# Fitting an antibody to a charged face of Rpo4

How does an antibody grip a surface made mostly of charged side chains? The site considered here, on the archaeal DNA-directed RNA polymerase subunit Rpo4, is largely helical and mixes glutamate and aspartate with lysine and arginine. Burying such groups strips away their water, a cost that hydrogen bonds and salt bridges must repay.

Target sequence: MAKIKRMDPITTAEARTLLEREEENLNTFQEDVLRYLRKFSKLGEEKAKELVERLEKDFNIDKYVAVQIVNIMPEDVNTLKVLLPTGLLISEDTLKKIVDVISEYREK

Starting antibody Fv: VH: QVQLQESGAEVMKPGASVKISCKATGYTSTSNFMEWVKQRPGHGLEWIGEIVPDDGDTYYNEKFKGKATFTADTSSNTAYMQLSSLTSEDSAVYYCARRVNGIPYWGQGTTLTVSS VL: DIELTQSPATLSVTPGDSVSLSCRASQSVGTSLHWYQQKSHESPRLLIKYVNMLESGIPSRFSGSGSGTDFTLSINSVETEDFGMYFCQQVRSNPRTFGGGTKLEIK

Predicted structure:
Amino acid sequence: MAKIKRMDPITTAEARTLLEREEENLNTFQEDVLRYLRKFSKLGEEKAKELVERLEKDFNIDKYVAVQIVNIMPEDVNTLKVLLPTGLLISEDTLKKIVDVISEYREK
Amino acid sequence: QVQLQESGAEVMKPGASVKISCKATGYTSTSNFMEWVKQRPGHGLEWIGEIVPDDGDTYYNEKFKGKATFTADTSSNTAYMQLSSLTSEDSAVYYCARRVNGIPYWGQGTTLTVSS
Amino acid sequence: DIELTQSPATLSVTPGDSVSLSCRASQSVGTSLHWYQQKSHESPRLLIKYVNMLESGIPSRFSGSGSGTDFTLSINSVETEDFGMYFCQQVRSNPRTFGGGTKLEIK
């Protein structure tokens, strides 16, 4: 049984990149996972990592929550609210800023 | 701490092309945006566009399409802007800026003079 | 393109005065509005991001307010180092655009 030494969340974009680097060496299961990640990943790896860091730094959002926000890329305040833990209180003004920050990373 | 060094001032003739360089030091990430901004006296600041050096993704302000071309050399952490078919309207100070976590770090500016 | 109109073009004040600088957008930019200071022969310096988020190292006498289309930069008790140009920038839509600037000068 492998021993887990550390478990940090990564975005779907990061997971996609990890598998793409080894694409010629993937087994059938890993190929299916990569196909899924290509379909649902919304940002490139480096942009996703940066956006997670901005959410943590500028808005003091826990890393696990920030990764989930970046994986979903909510388009409005109501969708963003659904991703927040119960009992986490963030002002409407701050929620609007978060949505606007996310919109900077959408492809045009 | 991020620092940007732009290439030195240029004096050019109409019709020529020029390539302005912007070298970043103080970090290793190439995924941050590099922006370019034009400033002329009386015309304020004009955003020319941006490049992500890592993947070469670019966006040009429509006003500068055909005038400006962005490239990047990730091995040297240097971004470039080429301005083609120079006219007197291109005489300005040109800034590069590197956005790191949403915070722009500006170069010192490159003065371009196009004399006819 | 989203046009930003700054007023007044020039504001002449005495150190110690409190001032407000206006930035009006041609259409809503939500909260995607930043303020810069530029002194003579220097690069622009970010003061405030997203309307009212004060950048690290910027004195607390600077503040921002507004939303949508109308924005204000306020300086409480202007100091001599505050004289220079002030620009707003919208980052909601590409191309990013700047206002024409307000010159803050000594009376």
């Amino acid at each position: 049984m492998a021993k887990i030494k550390r478990m940090d969340p990564i975005t779907t974009a990061e997971a996609r990149t990890l598998l793409e680097r080894e694409e010629e060496n993937l087994n059938t299961f890993q190929e299916d996972v990569l196909r899924y990640l290509r379909k649902f990943s919304k940002l490139g790896e480096e942009k996703a990592k940066e956006l997670v860091e901005r959410l943590e730094k500028d808005f003091n959002i826990d890393k696990y929550v920030a990764v989930q926000i970046v994986n979903i890329m909510p388009e409005d305040v109501n969708t963003l609210k659904v991703l927040l833990p119960t009992g986490l209180l963030i002002s409407e003004d701050t929620l609007k800023k978060i949505v606007d920050v996310i919109s900077e990373y959408r492809e045009k | 701490q991020v620092q940007l060094q732009e290439s030195g001032a240029e004096v050019m003739k109409p019709g020529a092309s020029v390539k302005i360089s912007c070298k970043a030091t103080g970090y290793t990430s190439t995924s941050n945006f590099m922006e370019w901004v034009k400033q002329r006296p009386g015309h304020g600041l004009e955003w020319i566009g941006e490049i992500v050096p890592d993947d070469g993704d670019t966006y040009y302000n429509e006003k500068f399409k055909g005038k400006a071309t962005f490239t990047a050399d990730t091995s040297s952490n240097t971004a470039y802007m080429q301005l083609s078919s120079l006219t007197s309207e291109d005489s300005a100070v040109y800034y590069c800026a590197r956005r790191v976590n949403g915070i722009p770090y500006w170069g010192q500016g490159t003065t371009l003079t196009v004399s006819s | 393109d989203i046009e930003l109109t700054q007023s007044p073009a020039t504001l002449s004040v005495t150190p110690g005065d409190s001032v407000s600088l206006s930035c009006r957008a041609s259409q809503s930019v939500g909260t995607s509005l930043h303020w810069y200071q530029q002194k003579s022969h220097e690069s622009p310096r970010l003061l405030i991001k997203y309307v009212n988020m004060l950048e690290s190292g910027i004195p607390s006498r600077f503040s921002g307010s507004g939303s949508g289309t109308d924005f204000t930069l306020s300086i409480n008790s202007v100091e001599t180092e505050d004289f220079g140009m002030y620009f707003c920038q919208q980052v909601r839509s590409n191309p990013r655009t700047f206002g024409g600037g307000t010159k803050l000068e000594i009376k």

All structures and binding effects here are computed, and none of these antibodies has been made or tested. HC and LC denote the antibody's heavy and light chains, each numbered sequentially.

In the starting model, HC Asn32 hydrogen-bonds to target Glu50, and HC Asp57 pairs with target Lys47. LC Tyr50 hydrogen-bonds to target Arg54 and Glu104, while LC Lys49, Arg92 and Arg96 form salt bridges with target Asp58, Asp100 and Glu104, respectively. This design is the first lead, and each round mutates the current lead.

## Round 1: HC Phe33Gln and LC Met53Gln

Checked in silico, HC Phe33Gln with LC Met53Gln looks like a large downgrade, with no reliable binding pose. In the lead, HC Phe33 only grazes target Lys47, but LC Met53 rests against target Asp58, Phe59 and Lys97. A polar amide may suit that partly hydrophobic patch poorly, though either mutation could be responsible.

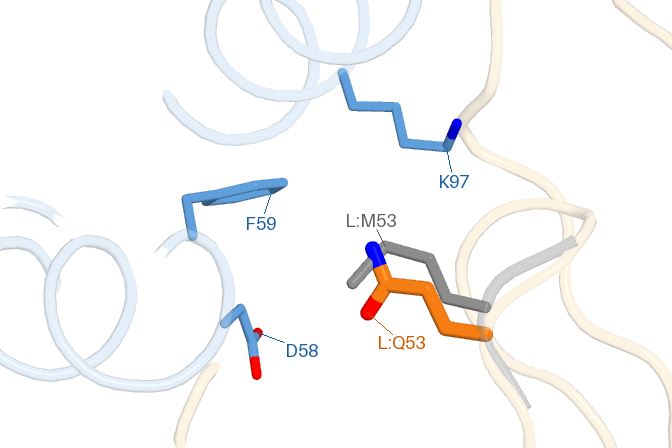
LC Met53Gln laid onto the lead's pose near target Asp58, Phe59 and Lys97, with the old side chain gray, the new one orange and the target blue. Throughout, dashed lines are the polar contacts of just the one model drawn; the text goes by what most predictions agree on, which may be fewer bonds.

## Round 2: HC Asn101Ser and LC Gly30Asn

After HC Asn101Ser and LC Gly30Asn, the antibody is predicted to hold on about as tightly as the current lead, which stays. HC residue 101 trades packing against target Arg54 for a hydrogen bond to Glu53. LC Asn30 bonds to target Asp100, but LC Arg92 loses its salt bridge there, so gains and losses may cancel.

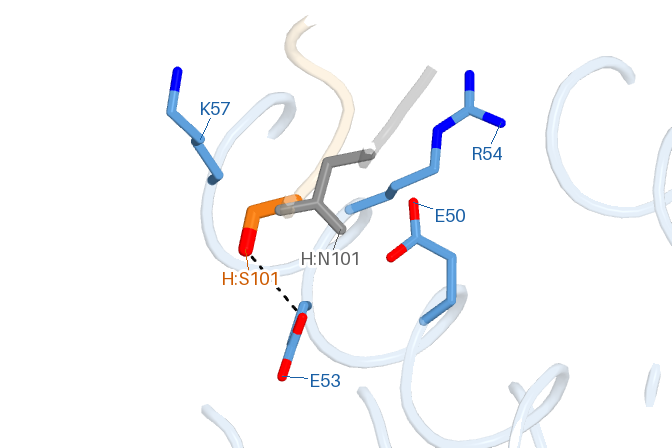
HC Asn101Ser near target Glu53 and Arg54.

## Round 3: HC Thr30Ser and LC Val91Ser

The pair HC Thr30Ser and LC Val91Ser far outperforms the current lead in the prediction, and both carry forward. In CDR-L3, Val91 hardly reaches target Glu104, whereas Ser91 packs against it and offers the carboxylate a hydrogen bond. HC Ser30 merely brushes target Glu53, and HC Phe33 and Val52 gain packing on target Glu50 and Glu46, respectively. The new hydrogen bond is an attractive explanation, but neither mutation is tried alone.

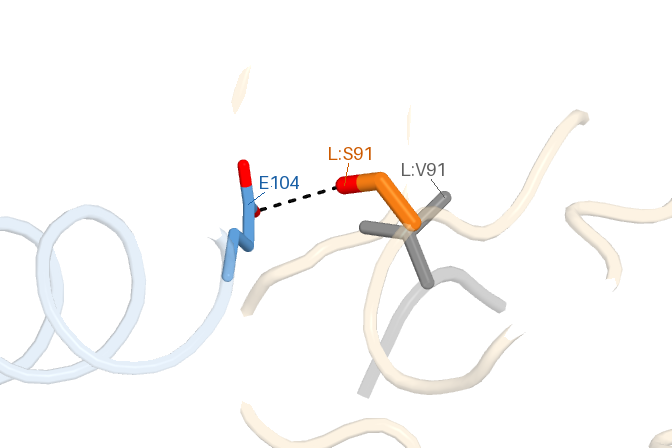
LC Val91Ser beside target Glu104.

## Round 4: HC Ser30Arg and LC Arg96Leu

What HC Ser30Arg and LC Arg96Leu do to predicted binding is weaken it sharply, leaving no trustworthy pose. HC Ser30 makes only light contact and LC Arg96 now has no steady target partner, so the contacts do not explain the loss.

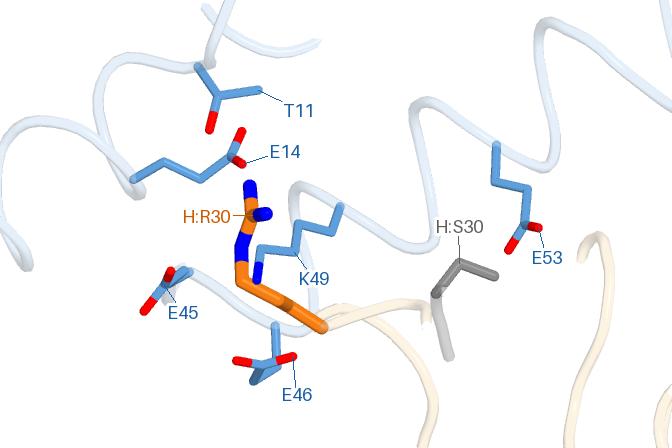
HC Ser30Arg laid onto the lead's pose near target Glu46, Lys49 and Glu53.

## Round 5: LC Arg92Lys

The model estimates that LC Arg92Lys diminishes binding. The salt bridge to target Asp100 disappears, and the lysine only skims target Asp100 and Lys108. Since the charge is unchanged, arginine's reach and its broad, flat guanidinium group probably matter.

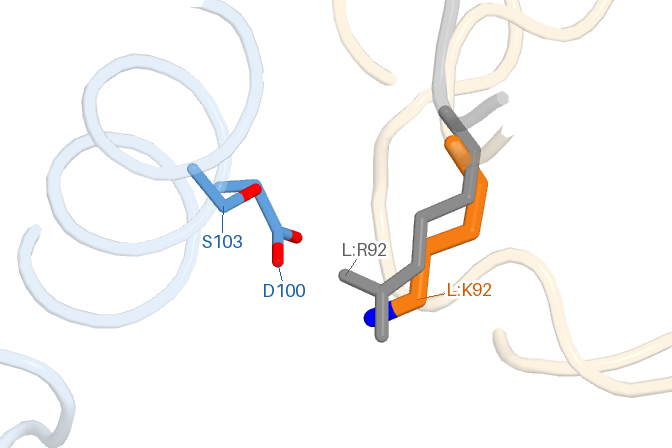
LC Arg92Lys near target Asp100 and Ser103.

## Round 6: HC Gly102Tyr and LC Arg96Glu

On computation, HC Gly102Tyr with LC Arg96Glu looks like a major step down, and no dependable pose emerges. HC Gly102, in CDR-H3, lies close to target Glu53, Lys57 and Asp58, where a ring may not fit. The LC mutation also reverses a charge near an acidic surface, and either could hurt.

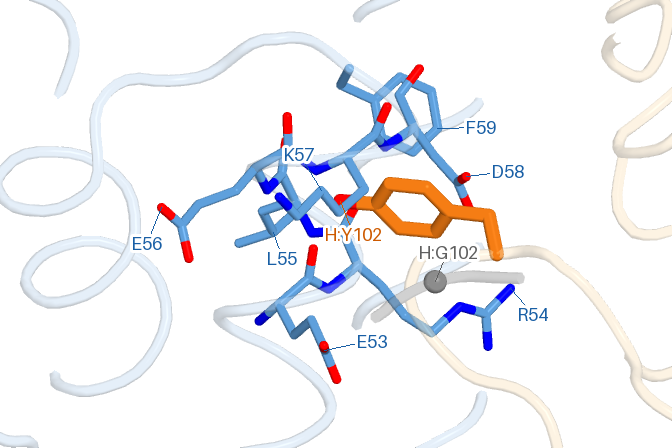
HC Gly102Tyr laid onto the lead's pose near target Glu53, Lys57 and Asp58.

## Round 7: HC Arg99Glu and LC Thr31Gly

With HC Arg99Glu and LC Thr31Gly, the expected grip is far looser than the current lead's, and the pose is unresolved. HC Arg99 packs against target Arg54 despite their like charges, so glutamate seems sensible, but target Glu50 and Asp58 are also nearby. Meanwhile, glycine removes the LC Thr31 side chain, which packs against target Lys97 and hydrogen-bonds to Asp100.

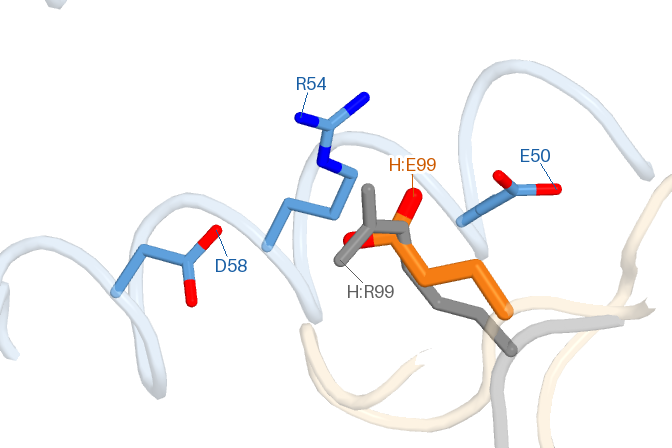
HC Arg99Glu laid onto the lead's pose near target Glu50, Arg54 and Asp58.

## Round 8: HC Ser30Glu and HC Ser31Ala

The combination HC Ser30Glu and Ser31Ala falls far below the current lead in predicted binding, without a credible pose. Alanine lacks the hydroxyl of HC Ser31, which hydrogen-bonds to target Glu50, and HC Glu30 brings an acid toward target Glu53. Both plausibly disfavor CDR-H1 on this acidic stretch.

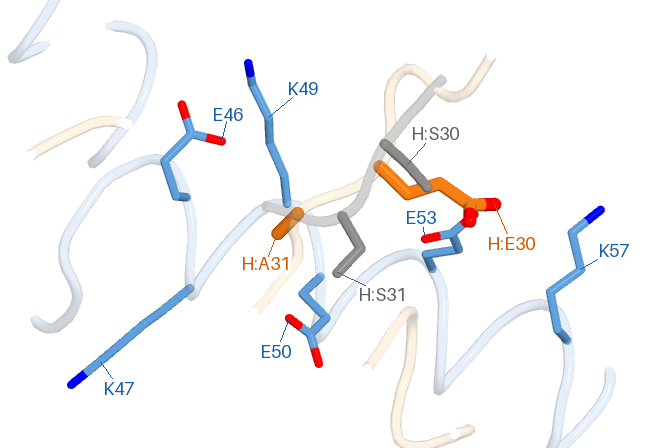
HC Ser30Glu and Ser31Ala laid onto the lead's pose near target Glu50 and Glu53.

## Round 9: LC Ser91Asp

The computed effect of LC Ser91Asp is to weaken binding severely, and the model cannot place the antibody with confidence. Serine can donate a hydrogen bond to target Glu104, whereas aspartate would set one carboxylate against another. As a lone mutation, this is good evidence that the position rejects an acid.

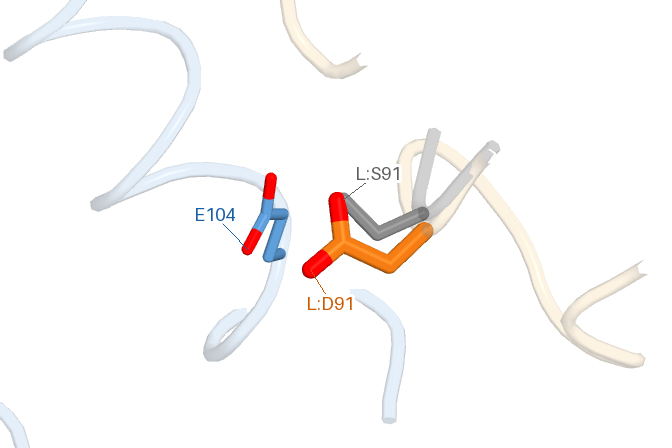
LC Ser91Asp laid onto the lead's pose beside target Glu104.

## Round 10: HC Phe33Tyr and HC Arg99Tyr

The model estimates that HC Phe33Tyr and Arg99Tyr greatly reduce binding. HC Phe33 packs against target Lys47 and Glu50, but Tyr33 retains only a glancing contact with Glu50. HC Tyr99 still rests on target Arg54 and removes the like-charge pairing, which evidently is not enough. Lost packing at position 33 or lost charge at 99 could be responsible.

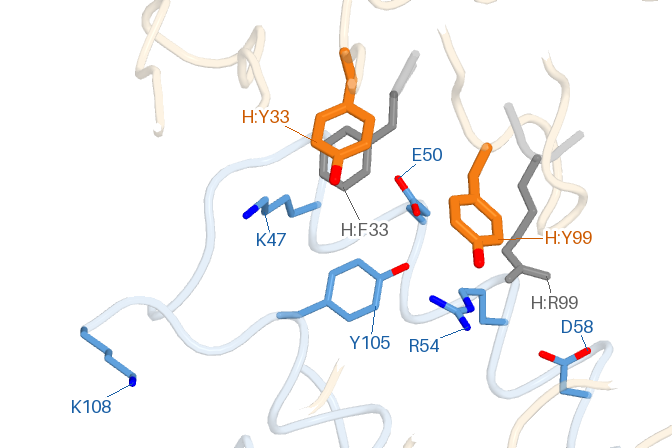
HC Phe33Tyr and Arg99Tyr near target Lys47, Glu50 and Arg54.

## Round 11: HC Ser30Lys

Evaluated in silico, HC Ser30Lys looks like a downgrade. Serine brushes target Glu53, and lysine brushes Glu46 as well, but forms no salt bridge. Together with the arginine and glutamate variants, this suggests that long charged side chains suit the position poorly.

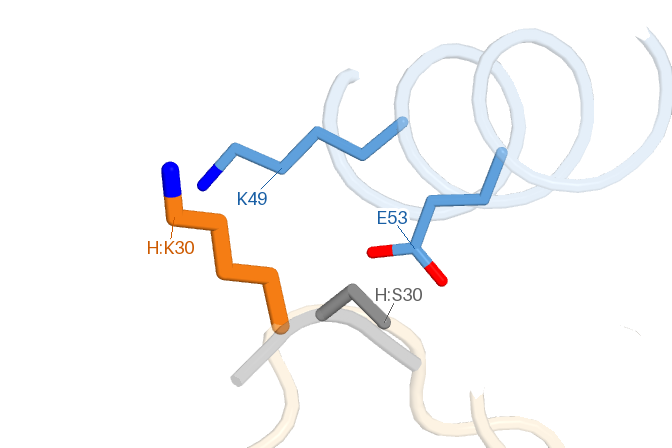
HC Ser30Lys near target Lys49 and Glu53.

## Round 12: HC Val52Thr

After HC Val52Thr, the modelled hold is about as tight as that of the current lead, which is retained. Both side chains pack against target Glu46 from CDR-H2. Their similar branched shape seems to count for more than their polarity.

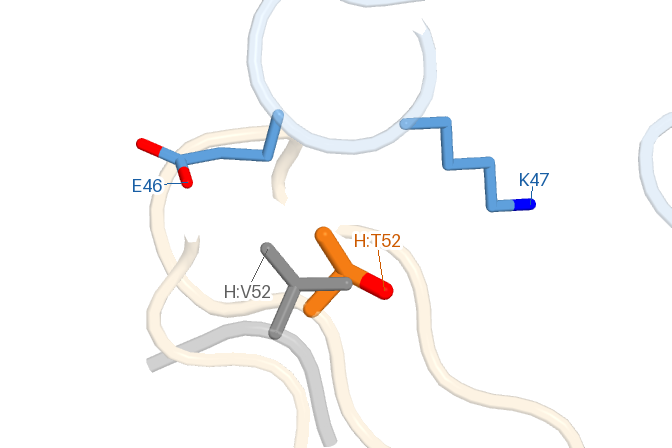
HC Val52Thr near target Glu46 and Lys47.

## Round 13: HC Asn101Phe and LC Ser91Val

The pair HC Asn101Phe and LC Ser91Val badly underperforms the current lead in the prediction and yields no convincing pose. Valine gives up the hydrogen bond to target Glu104, consistent with round 3. However, a ring also replaces HC Asn101 at the edge of target Glu53 and Lys57, and may share the blame.

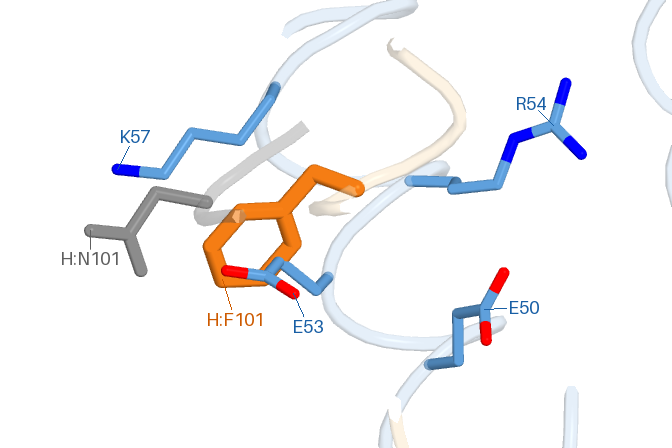
HC Asn101Phe laid onto the lead's pose near target Glu53, Arg54 and Lys57.

## Round 14: HC Phe33Ile and HC Asn101Pro

What HC Phe33Ile and Asn101Pro do to predicted binding is strengthen it, and both enter the lead. HC Ile33 packs against target Glu46 and Lys47, rather than Lys47 and Glu50. HC Pro101 settles against target Arg54 and Asp58, where asparagine made only faint contacts with Glu53 and Lys57. Salt bridges also appear from HC Glu50 to target Lys47 and from HC Arg99 to target Glu50. The pair may seat the heavy chain better, though the credit cannot be divided.

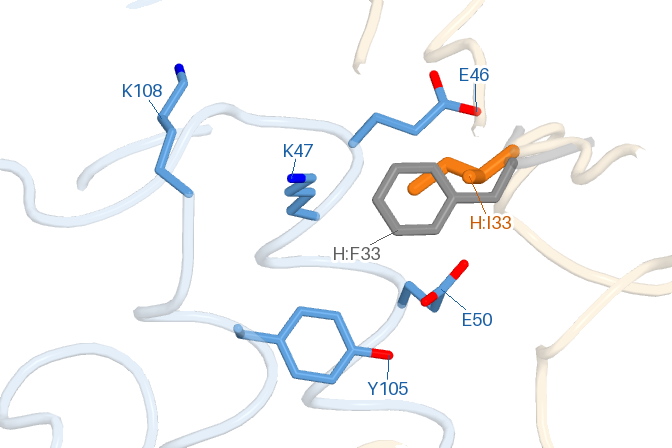
HC Phe33Ile near target Glu46, Lys47 and Glu50.

## Round 15: HC Pro101Arg

The model estimates that HC Pro101Arg boosts binding, and it carries forward. Arginine gives up proline's packing and only grazes target Glu53 and Lys57, so its own contacts do not explain the gain. Elsewhere, HC Ile33, Arg99 and Ile103 gain packing on target Glu50, Arg54 and Lys57, respectively, although HC Arg99 loses its salt bridge. The benefit may come from a reseated loop.

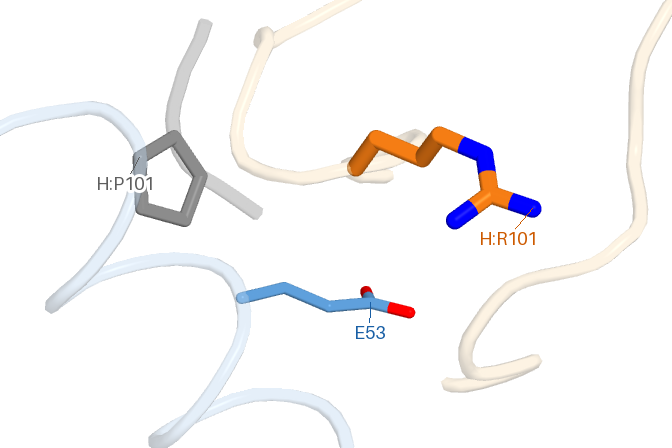
HC Pro101Arg near target Glu53, with the earlier antibody laid onto the variant's pose.

## Round 16: HC Ile33Gln and LC Arg96Lys

Checked computationally, HC Ile33Gln with LC Arg96Lys looks like a steep downgrade, with no secure pose. HC Ile33 lies against target Glu46, Lys47 and Glu50, whose carbon stems may favor a nonpolar neighbor, while LC Arg96 hardly reaches target Glu104. Every variant with HC Gln33 or a replaced LC Arg96 fares poorly, but always alongside a second mutation.

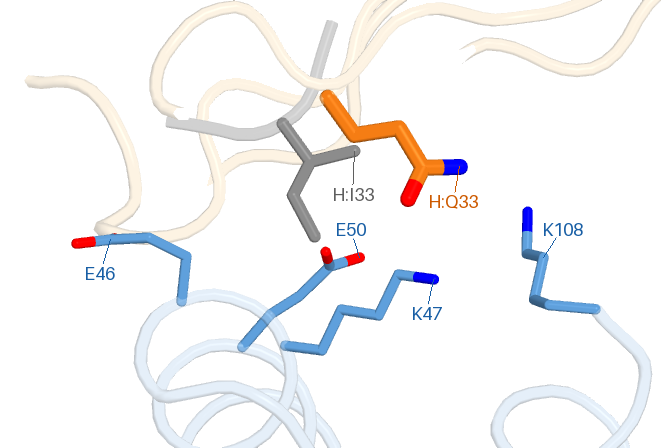
HC Ile33Gln near target Glu46, Lys47 and Glu50.

## Round 17: HC Asp54Leu and LC Ser56Asp

After HC Asp54Leu and LC Ser56Asp, the antibody is expected to bind about as tightly as the current lead, so neither is kept. Leucine removes a negative charge near target Glu45 and Glu46 while preserving packing, and LC Asp56 turns a faint contact with target Lys57 into a salt bridge. HC Asn32 and Ile33 lose their contacts with target Glu46, perhaps offsetting those gains.

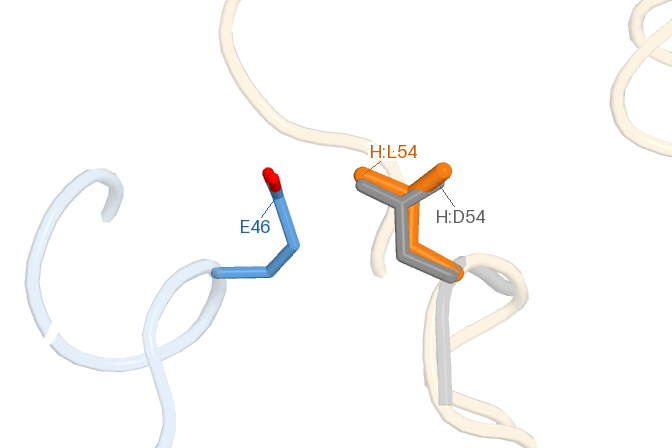
HC Asp54Leu beside target Glu46.

## What the predictions favor

The best design is the round 15 lead, carrying HC Thr30Ser, Phe33Ile and Asn101Arg with LC Val91Ser. It has a confidently modelled interface and is predicted to bind far better than the start.

Final antibody Fv: VH: QVQLQESGAEVMKPGASVKISCKATGYTSSSNIMEWVKQRPGHGLEWIGEIVPDDGDTYYNEKFKGKATFTADTSSNTAYMQLSSLTSEDSAVYYCARRVRGIPYWGQGTTLTVSS VL: DIELTQSPATLSVTPGDSVSLSCRASQSVGTSLHWYQQKSHESPRLLIKYVNMLESGIPSRFSGSGSGTDFTLSINSVETEDFGMYFCQQSRSNPRTFGGGTKLEIK

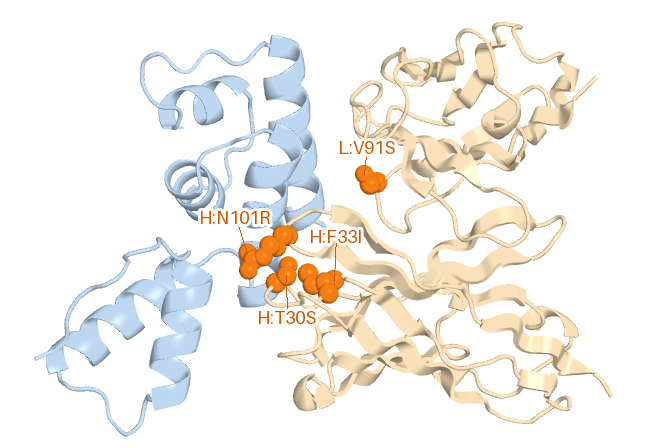
The final complex, with the target pale blue, the antibody pale orange and the side chains that differ from the start as orange spheres.

The predictions favor small hydroxyl side chains facing the target's acids: HC Ser30 at Glu53, HC Ser31 at Glu50, LC Thr31 at Asp100, and LC Ser32 and Ser91 at Glu104. The favored design also packs HC Ile33 against the stems of target Glu46, Lys47 and Glu50, LC Met53 against target Phe59, and LC Tyr50 across target Lys97, Val101 and Glu104.

Charge appears useful in specific places. LC Lys49 pairs with target Asp58 and HC Glu50 with target Lys47, and target Asp100 prefers arginine to lysine at LC 92. Arginine also beats proline at HC 101, probably indirectly, while HC 52 accepts valine or threonine.

The clearest things to avoid are an acid at LC 91 and lysine at HC 30 or LC 92. Paired mutations suggest further caution about polar residues at HC 33, rings at HC 101 or 102, stripping the hydroxyl from HC 31 or LC 31, and replacing HC Arg99 or LC Arg96.